A tryptophan flanked by tyrosines gives this site on a bacterial SRPBCC family protein its aromatic character. Beside it run an acidic stretch of chain and a loop carrying another tyrosine.

The target sequence: MRQPTGKVEKTSTGADLVIERRFKGTLEEVWESVTNSESTARWIGPWRGEPGVGKTVVLTMSFEDGAPDDEMRIEACDPPHHLAVRSFGQYAVFLEVTLKEVAAGEVLMHFVHHVDQPEMVGDYGAGWEYYLDRLVASRDDSPMPTFDEYYPGQKAYFTNQLE

The starting design, an 88-residue minibinder: MSERYRRLVRRVLEHLEVEPPEPDEDEEEEIFQAALQALEEADDEELTAAEALRLITRRLKERGYRFRMPFFTGMVIAKLAEEEAEEQ

In silico complex, binder last:
Amino acid sequence: MRQPTGKVEKTSTGADLVIERRFKGTLEEVWESVTNSESTARWIGPWRGEPGVGKTVVLTMSFEDGAPDDEMRIEACDPPHHLAVRSFGQYAVFLEVTLKEVAAGEVLMHFVHHVDQPEMVGDYGAGWEYYLDRLVASRDDSPMPTFDEYYPGQKAYFTNQLE
Amino acid sequence: MSERYRRLVRRVLEHLEVEPPEPDEDEEEEIFQAALQALEEADDEELTAAEALRLITRRLKERGYRFRMPFFTGMVIAKLAEEEAEEQ
């Protein structure tokens, strides 16, 4: 079983789900892993459309059953440091990624999912632990994790943080 | 089996947001029948929630529909299985 790492912080409007990962490489290399469609295709799915703040791209969730498309509006983009994206509908997400070089050749990613429905933090937490581990694996050719290593087993770790 | 398939289709479609949002009755019926046909073609008494979700979403995508679901399909699968157990 994989061990969850994320933190849940209550907010006035819901909860913030916070996960950190460390990467070897430059800021630009890690940024490309998160933003380039060929790179994202390896861990979450490709995307298409014209990128830019205020623009909407379509992400294909290739590793989910049915490979559904999800429209993602780019709320902020400050390469190579900060990306914020939002989707829409009853299962909308609002995600932020911040990259910081913490030592030569070492990048810290600070990932935040701003959760409107705090009761969902267990589901989202387990899911993001999985996908962020897929991101790590996509960069170093290690074996990809499987979803059942995270879900539903990790749900309680996140929900217990809300009390 | 046909009744179980109809219940599965209804539940799956409740978790998907097939575009356009708020379809008219004709569009709703087309979507429902496409999804039901996908399950009927499988003709599997032991069809799981995961298999139902996979068959329906593939069929809808083949027909040109777009849809949204919980960010992770595992959440939908778990919810569908829970809903089915509650009906027993």
């Amino acid at each position: 079983m994989r061990q969850p790492t994320g933190k849940v912080e209550k907010t006035s409007t819901g909860a913030d789900l916070v996960i950190e990962r460390r990467f070897k490489g430059t800021l630009e290399e890690v940024w490309e892993s998160v933003t380039n469609s060929e790179s994202t295709a390896r861990w979450i799915g490709p995307w298409r459309g014209e990128p830019g703040v205020g623009k909407t791209v379509v992400l294909t969730m290739s590793f989910e059953d049915g490979a559904p498309d999800d429209e993602m509006r780019i709320e902020a983009c400050d390469p190579p440091h900060h990306l914020a994206v939002r989707s829409f509908g009853q299962y909308a997400v609002f995600l932020e990624v911040t990259l910081k070089e913490v030592a030569a050749g070492e990048v810290l990613m600070h990932f935040v999912h701003h959760v409107d429905q705090p009761e969902m933090v267990g589901d989202y937490g387990a899911g993001w632990e999985y996908y962020l581990d897929r991101l790590v694996a996509s960069r170093d050719d290690s074996p990809m994790p499987t979803f059942d290593e995270y879900y539903p087993g990790q749900k309680a770790y996140f929900t217990n943080q809300l009390e | 089996m046909s009744e179980r398939y109809r219940r599965l289709v209804r539940r799956v479609l409740e978790h998907l947001e097939v575009e356009p949002p708020e379809p008219d009755e004709d569009e709703e019926e087309e979507i429902f029948q496409a999804a039901l046909q996908a399950l009927e073609e499988a003709d599997d008494e032991e069809l799981t929630a995961a298999e139902a979700l996979r068959l329906i979403t593939r069929r809808l995508k083949e027909r040109g529909y777009r849809f949204r679901m919980p960010f992770f399909t595992g959440m939908v699968i778990a919810k569908l299985a829970e809903e089915e157990a509650e009906e027993q």

All structures and outcomes here are computed rather than measured, so any verdict on binding is a prediction.

The tryptophan is the target's W128. In the starting model, binder loop residues F71 and F72 both rest against it, and F72 also meets target Y124, G127 and Y131. Binder helix 1 lies along the target loop bearing Y91, while helix 3, the following loop and the start of helix 4 face the target's acidic stretch from E64 to E71. Every edit is to the binder, and each mutant is compared with the reference, meaning the best design so far.

The first mutant is A50L/F67H, and the modelled interface deteriorates. In the reference, binder A50 on helix 3 only grazes target D65, while F67 in the binder's loop leans on target P68. The mutant cannot be placed reliably on the target, so there are no new contacts to read. A more polar ring may suit the proline less well, or the leucine may crowd its neighbours, but the two effects cannot be separated.

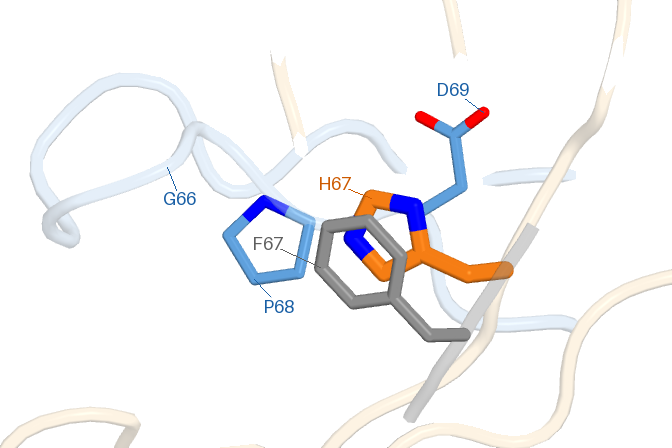
F67H is shown near target G66, P68 and D69, with the old side chain gray, the new one orange and target residues blue. The close-ups each come from a single predicted structure, whose polar contacts are dashed; a bond that most other predictions lack is treated as absent in the text.

With H15Y, the modelled interface improves greatly, and this mutant becomes the reference. The histidine on helix 1 hydrogen-bonds to target Y91, whereas the tyrosine does so through its backbone. Elsewhere, the backbone of binder E14 gains a hydrogen bond to target Y91, binder K61 gains one to the backbone of target G66, and binder K79 forms a salt bridge with target D123. Such scattered gains suggest that the whole binder settles into a better position.

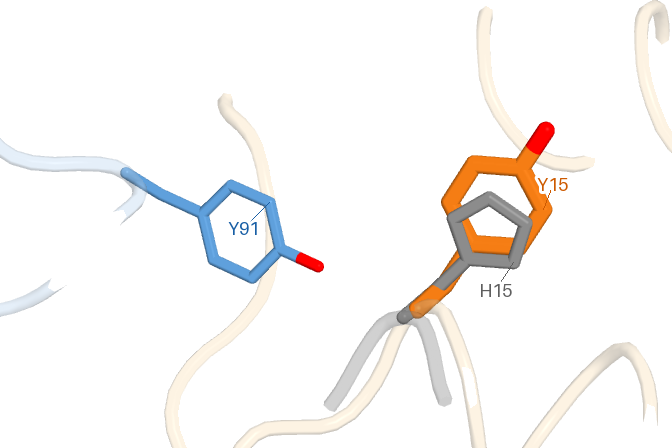
H15Y is shown beside target Y91.

M75L is expected to hurt badly. In the reference, this methionine on helix 4 lies across target M120, D123 and Y151, but leucine reaches only D123. The hydrogen bond from binder K61 to target G66 also goes. The swap looks conservative, yet leucine is shorter and branched, and probably cannot follow the surface as a flexible methionine does.

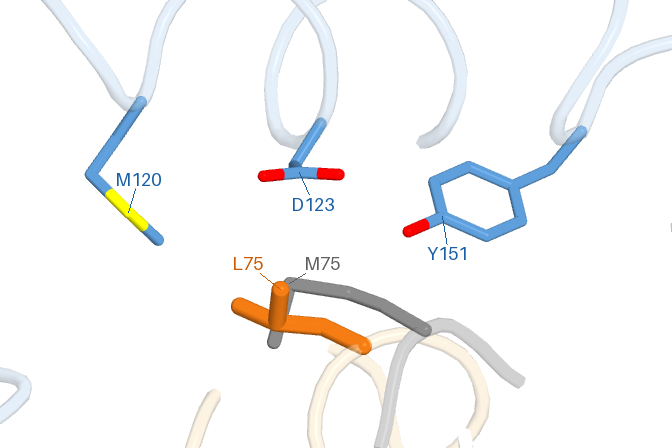
M75L appears with target M120, D123 and Y151.

For D26E/K79A, the modelled interface deteriorates sharply. Binder D26 on helix 2 has no consistent partner on the target. Binder K79 on helix 4 pairs with target D123, though it also sits near the positive charge of target K155. Alanine cannot make that salt bridge, which is a plausible cause, but the mutant's placement is uncertain and neither edit is tested alone.

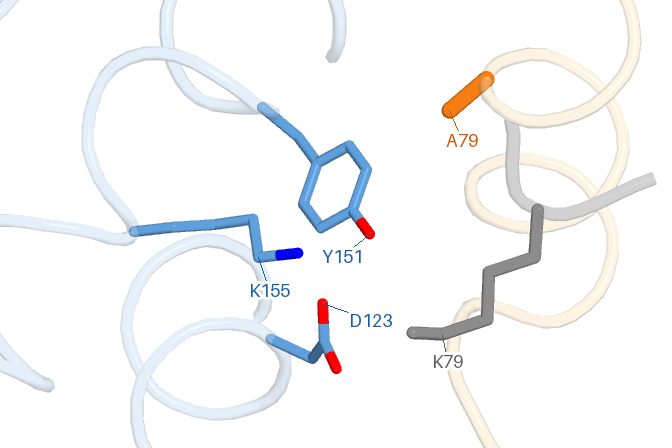
K79A, laid onto the earlier design's pose, is shown with target D123, Y151 and K155.

T73R makes the modelled interface deteriorate severely. At the start of helix 4, the threonine nestles against target E64 and D65, hydrogen-bonding to the E64 side chain and the D65 backbone. Arginine forms a salt bridge with target E64 and reaches the backbone of target F63, but gives up D65. The likely lesson is that a complementary charge cannot make up for too much bulk in a close-fitting spot.

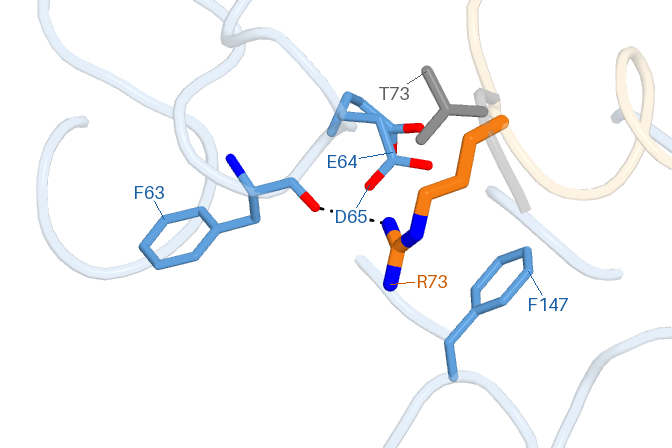
T73R is drawn among target F63, E64, D65 and F147.

A78L is expected to hurt a great deal. The alanine on helix 4 touches target Y151, and leucine extends that contact to target P152. Over on helix 1, however, binder E14 loses its backbone hydrogen bond to target Y91. The larger side chain may be nudging the binder out of position, so extra local contact need not be a gain.

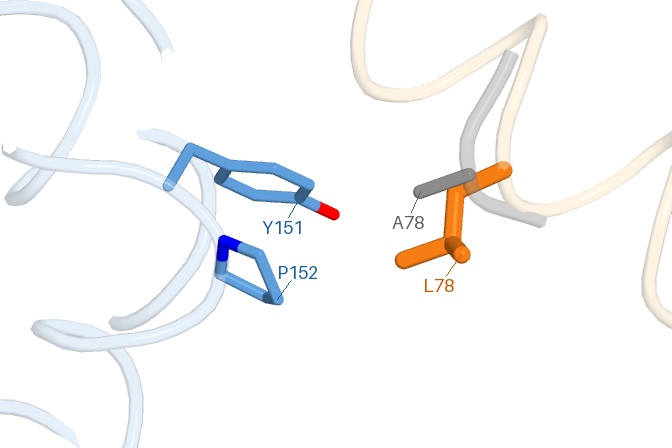
A78L is shown against target Y151 and P152.

With R54E/K79N, the modelled interface deteriorates markedly. Binder R54 on helix 3 loses its salt bridge to target D65, with the glutamate bonding to the backbone of target G66 instead. Binder N79 has no lasting contact to replace the lysine's bridge to target D123, and binder T73 no longer rests against target D65. Making the binder more negative opposite an acidic surface is probably the trouble, though each edit's share is unknown.

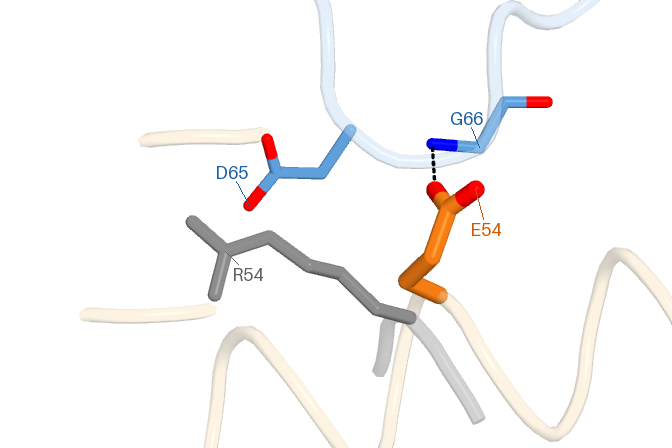
R54E appears next to target D65 and G66.

F71K/I77V is expected to help, and both edits join H15Y in the reference. Binder F71 sits among target M61, D70, V93 and W128, and lysine trades that packing for a salt bridge with D70. Position 77 on helix 4 just brushes target D65 with either side chain. Binder L53 and R68 also gain contact with target D65 and G89, respectively. Giving the aspartate a charged partner is an appealing explanation, but no mutant isolates it from I77V.

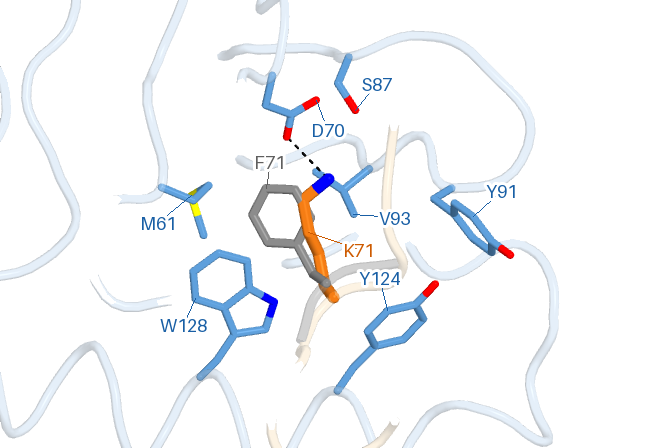
F71K is surrounded by target M61, D70, S87, Y91, V93, Y124 and W128.

M69L leaves the modelled interface essentially unchanged, so the reference stays. Either side chain at this loop position rests on target P68, which suggests that both supply enough nonpolar surface. Binder E19 moves near the like-charged target E71, at no evident overall cost.

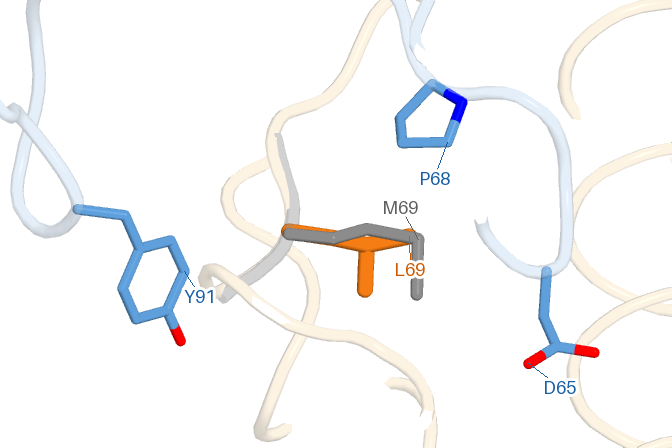
M69L is shown with target D65, P68 and Y91.

M75D is expected to hurt. Like the methionine, the aspartate touches target D123 and Y151, but it brings a negative charge up against D123. Binder A78 also loses its contact with target Y151. Repulsion between the carboxylates is the natural inference, perhaps compounded by the loss of a long nonpolar side chain.

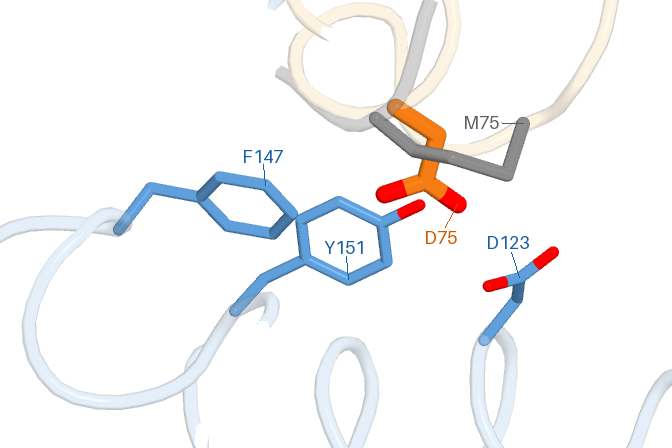
M75D is drawn near target D123, F147 and Y151.

The modelled interface deteriorates with P70I. Isoleucine keeps the proline's contact with target Y91 and adds target M120. However, binder Y15 loses its backbone hydrogen bond to Y91, and binder R68 comes away from target G89. Proline restricts the backbone, so it may hold this binder loop in a shape that suits the surrounding contacts.

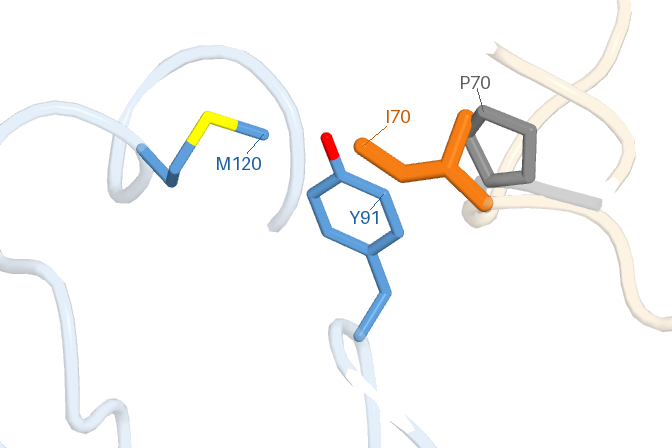
P70I appears with target Y91 and M120.

T57V improves the modelled interface and is carried into the reference. The threonine on helix 3 touches target G66, while valine covers both G66 and P68. Replacing a hydroxyl with a methyl keeps nearly the same shape and presumably suits this glycine and proline surface better. Binder K61 gains a salt bridge with target D69, and binder K71 now meets target V93. The improvement comes despite some losses, including the bridge from binder K79 to target D123, so that pairing appears dispensable here.

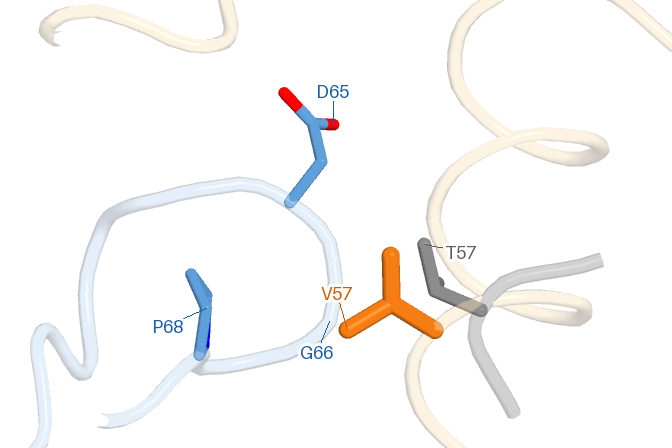
T57V is shown alongside target D65, G66 and P68.

T73G is expected neither to help nor to hurt, and is not kept. Glycine gives up the threonine's side-chain hydrogen bonds and packing with target E64 and D65, retaining only the bond from its own backbone to E64. Other contacts shift, with binder K71 moving from target V93 to M61 and Y124. Taken with T73R, this suggests that the backbone bond and a small size matter more than the hydroxyl.

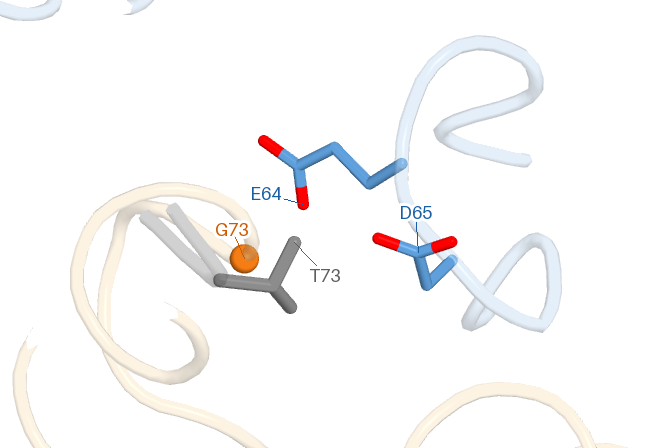
T73G is drawn beside target E64 and D65.

With R68V, the modelled interface deteriorates. This loop arginine forms a salt bridge with target E71 and lies along target F88 and G89. Valine exchanges all of that for contact with target Y91, and binder E17 also loses its packing against G89. The position seems to call for both reach and positive charge, and valine offers neither.

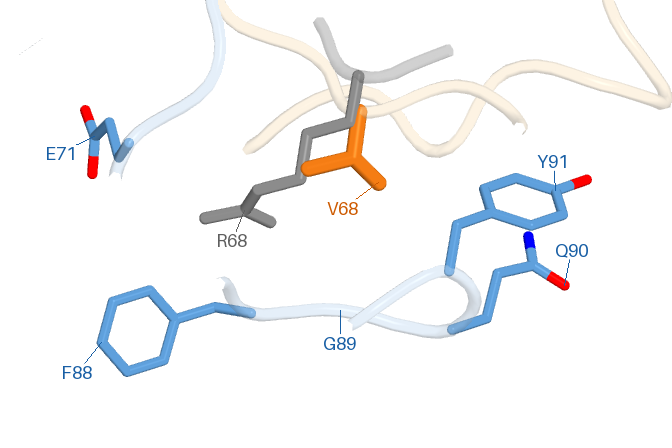
R68V appears among target E71, F88, G89, Q90 and Y91.

E28A/M69L makes no appreciable difference to the modelled interface, and the reference stands. Position 28 on helix 2 has no regular contact with the target as either glutamate or alanine. Binder L69 again takes over the methionine's contact with target P68, in agreement with the single mutant.

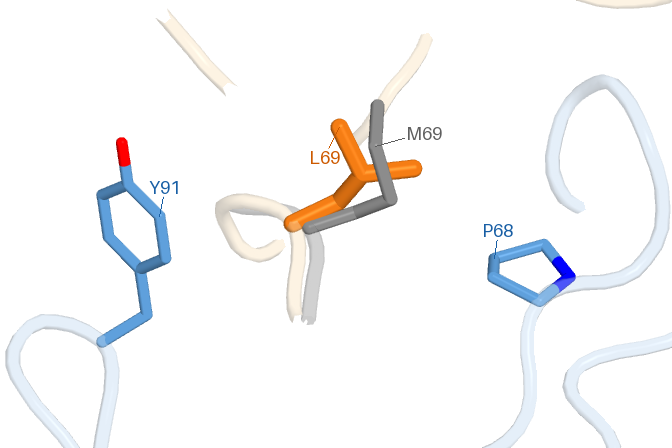
M69L is shown next to target P68 and Y91.

A50E/P70A is expected to hurt. On helix 3, glutamate puts a negative charge close to target D65, which the alanine only skims. Binder A70 still touches target Y91, but binder Y15 loses its backbone hydrogen bond to that residue, as it does with P70I. Binder E14, A78 and K79 recover earlier contacts without rescuing the result. Charge repulsion, a looser loop or both could be responsible.

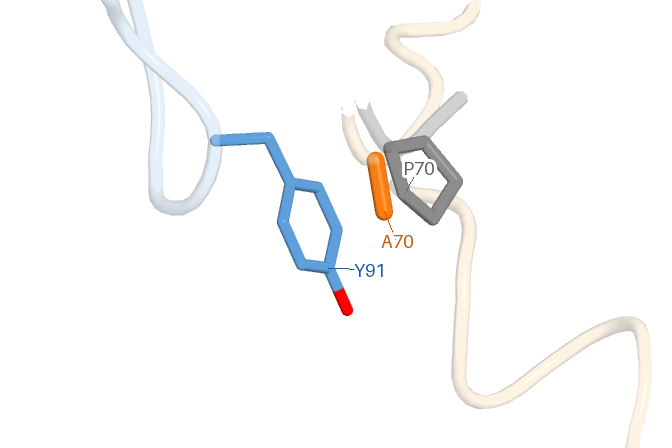
P70A is drawn with target Y91.

The modelled interface holds steady with E22D, which is not adopted. Neither acid at this binder loop position engages the target consistently, so shortening the side chain while keeping its charge probably has little to disturb.

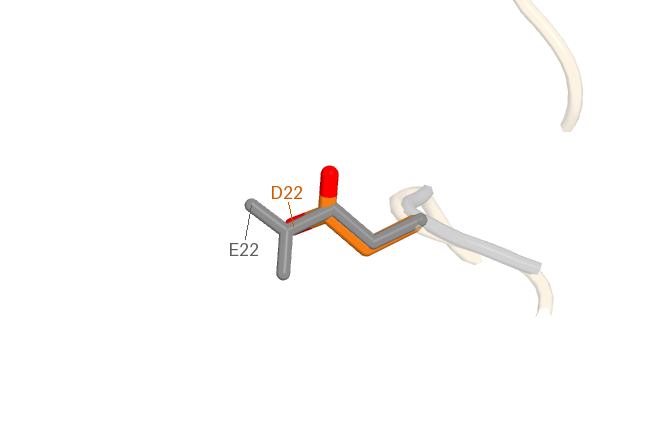
E22D is shown with no target residue close enough to be drawn.

The best design overall is H15Y/T57V/F71K/I77V. Its modelled interface is greatly improved over the starting one and is predicted with confidence.

Its sequence: MSERYRRLVRRVLEYLEVEPPEPDEDEEEEIFQAALQALEEADDEELTAAEALRLIVRRLKERGYRFRMPKFTGMVVAKLAEEEAEEQ

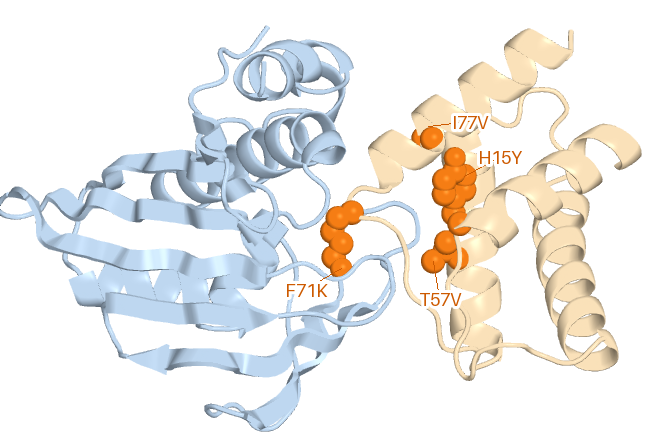
The whole final complex is shown with the target pale blue, the binder pale orange and the side chains that differ from the start as orange spheres.

For this target, the predictions favor an aromatic anchor with positive charges nearby. Binder F72, never edited here, lies against target Y124, G127, W128, Y131 and F147. Along the acidic stretch, binder R54 pairs with target D65, K61 with target D69, K71 with target D70, and both R66 and R68 with target E71. Of these, R68 has the most direct support, while K71 arrives only together with V77.

Around that core, the models prefer tyrosine at binder position 15 and proline at 70, both beside target Y91, and a compact nonpolar valine at 57 against target G66 and P68. Binder position 75 does best with a flexible methionine across target D123 and Y151. Binder position 73 should stay small, with its backbone bonded to target E64, and position 69 accepts methionine or leucine.

The edits predicted to hurt, and so worth avoiding, add bulk at binder 73 or 78, shorten the side chain at 68 or 75, or replace the proline at 70. Mutants that put a new acid opposite target D65 or D123 also fare poorly, although the evidence at D65 comes only from paired edits.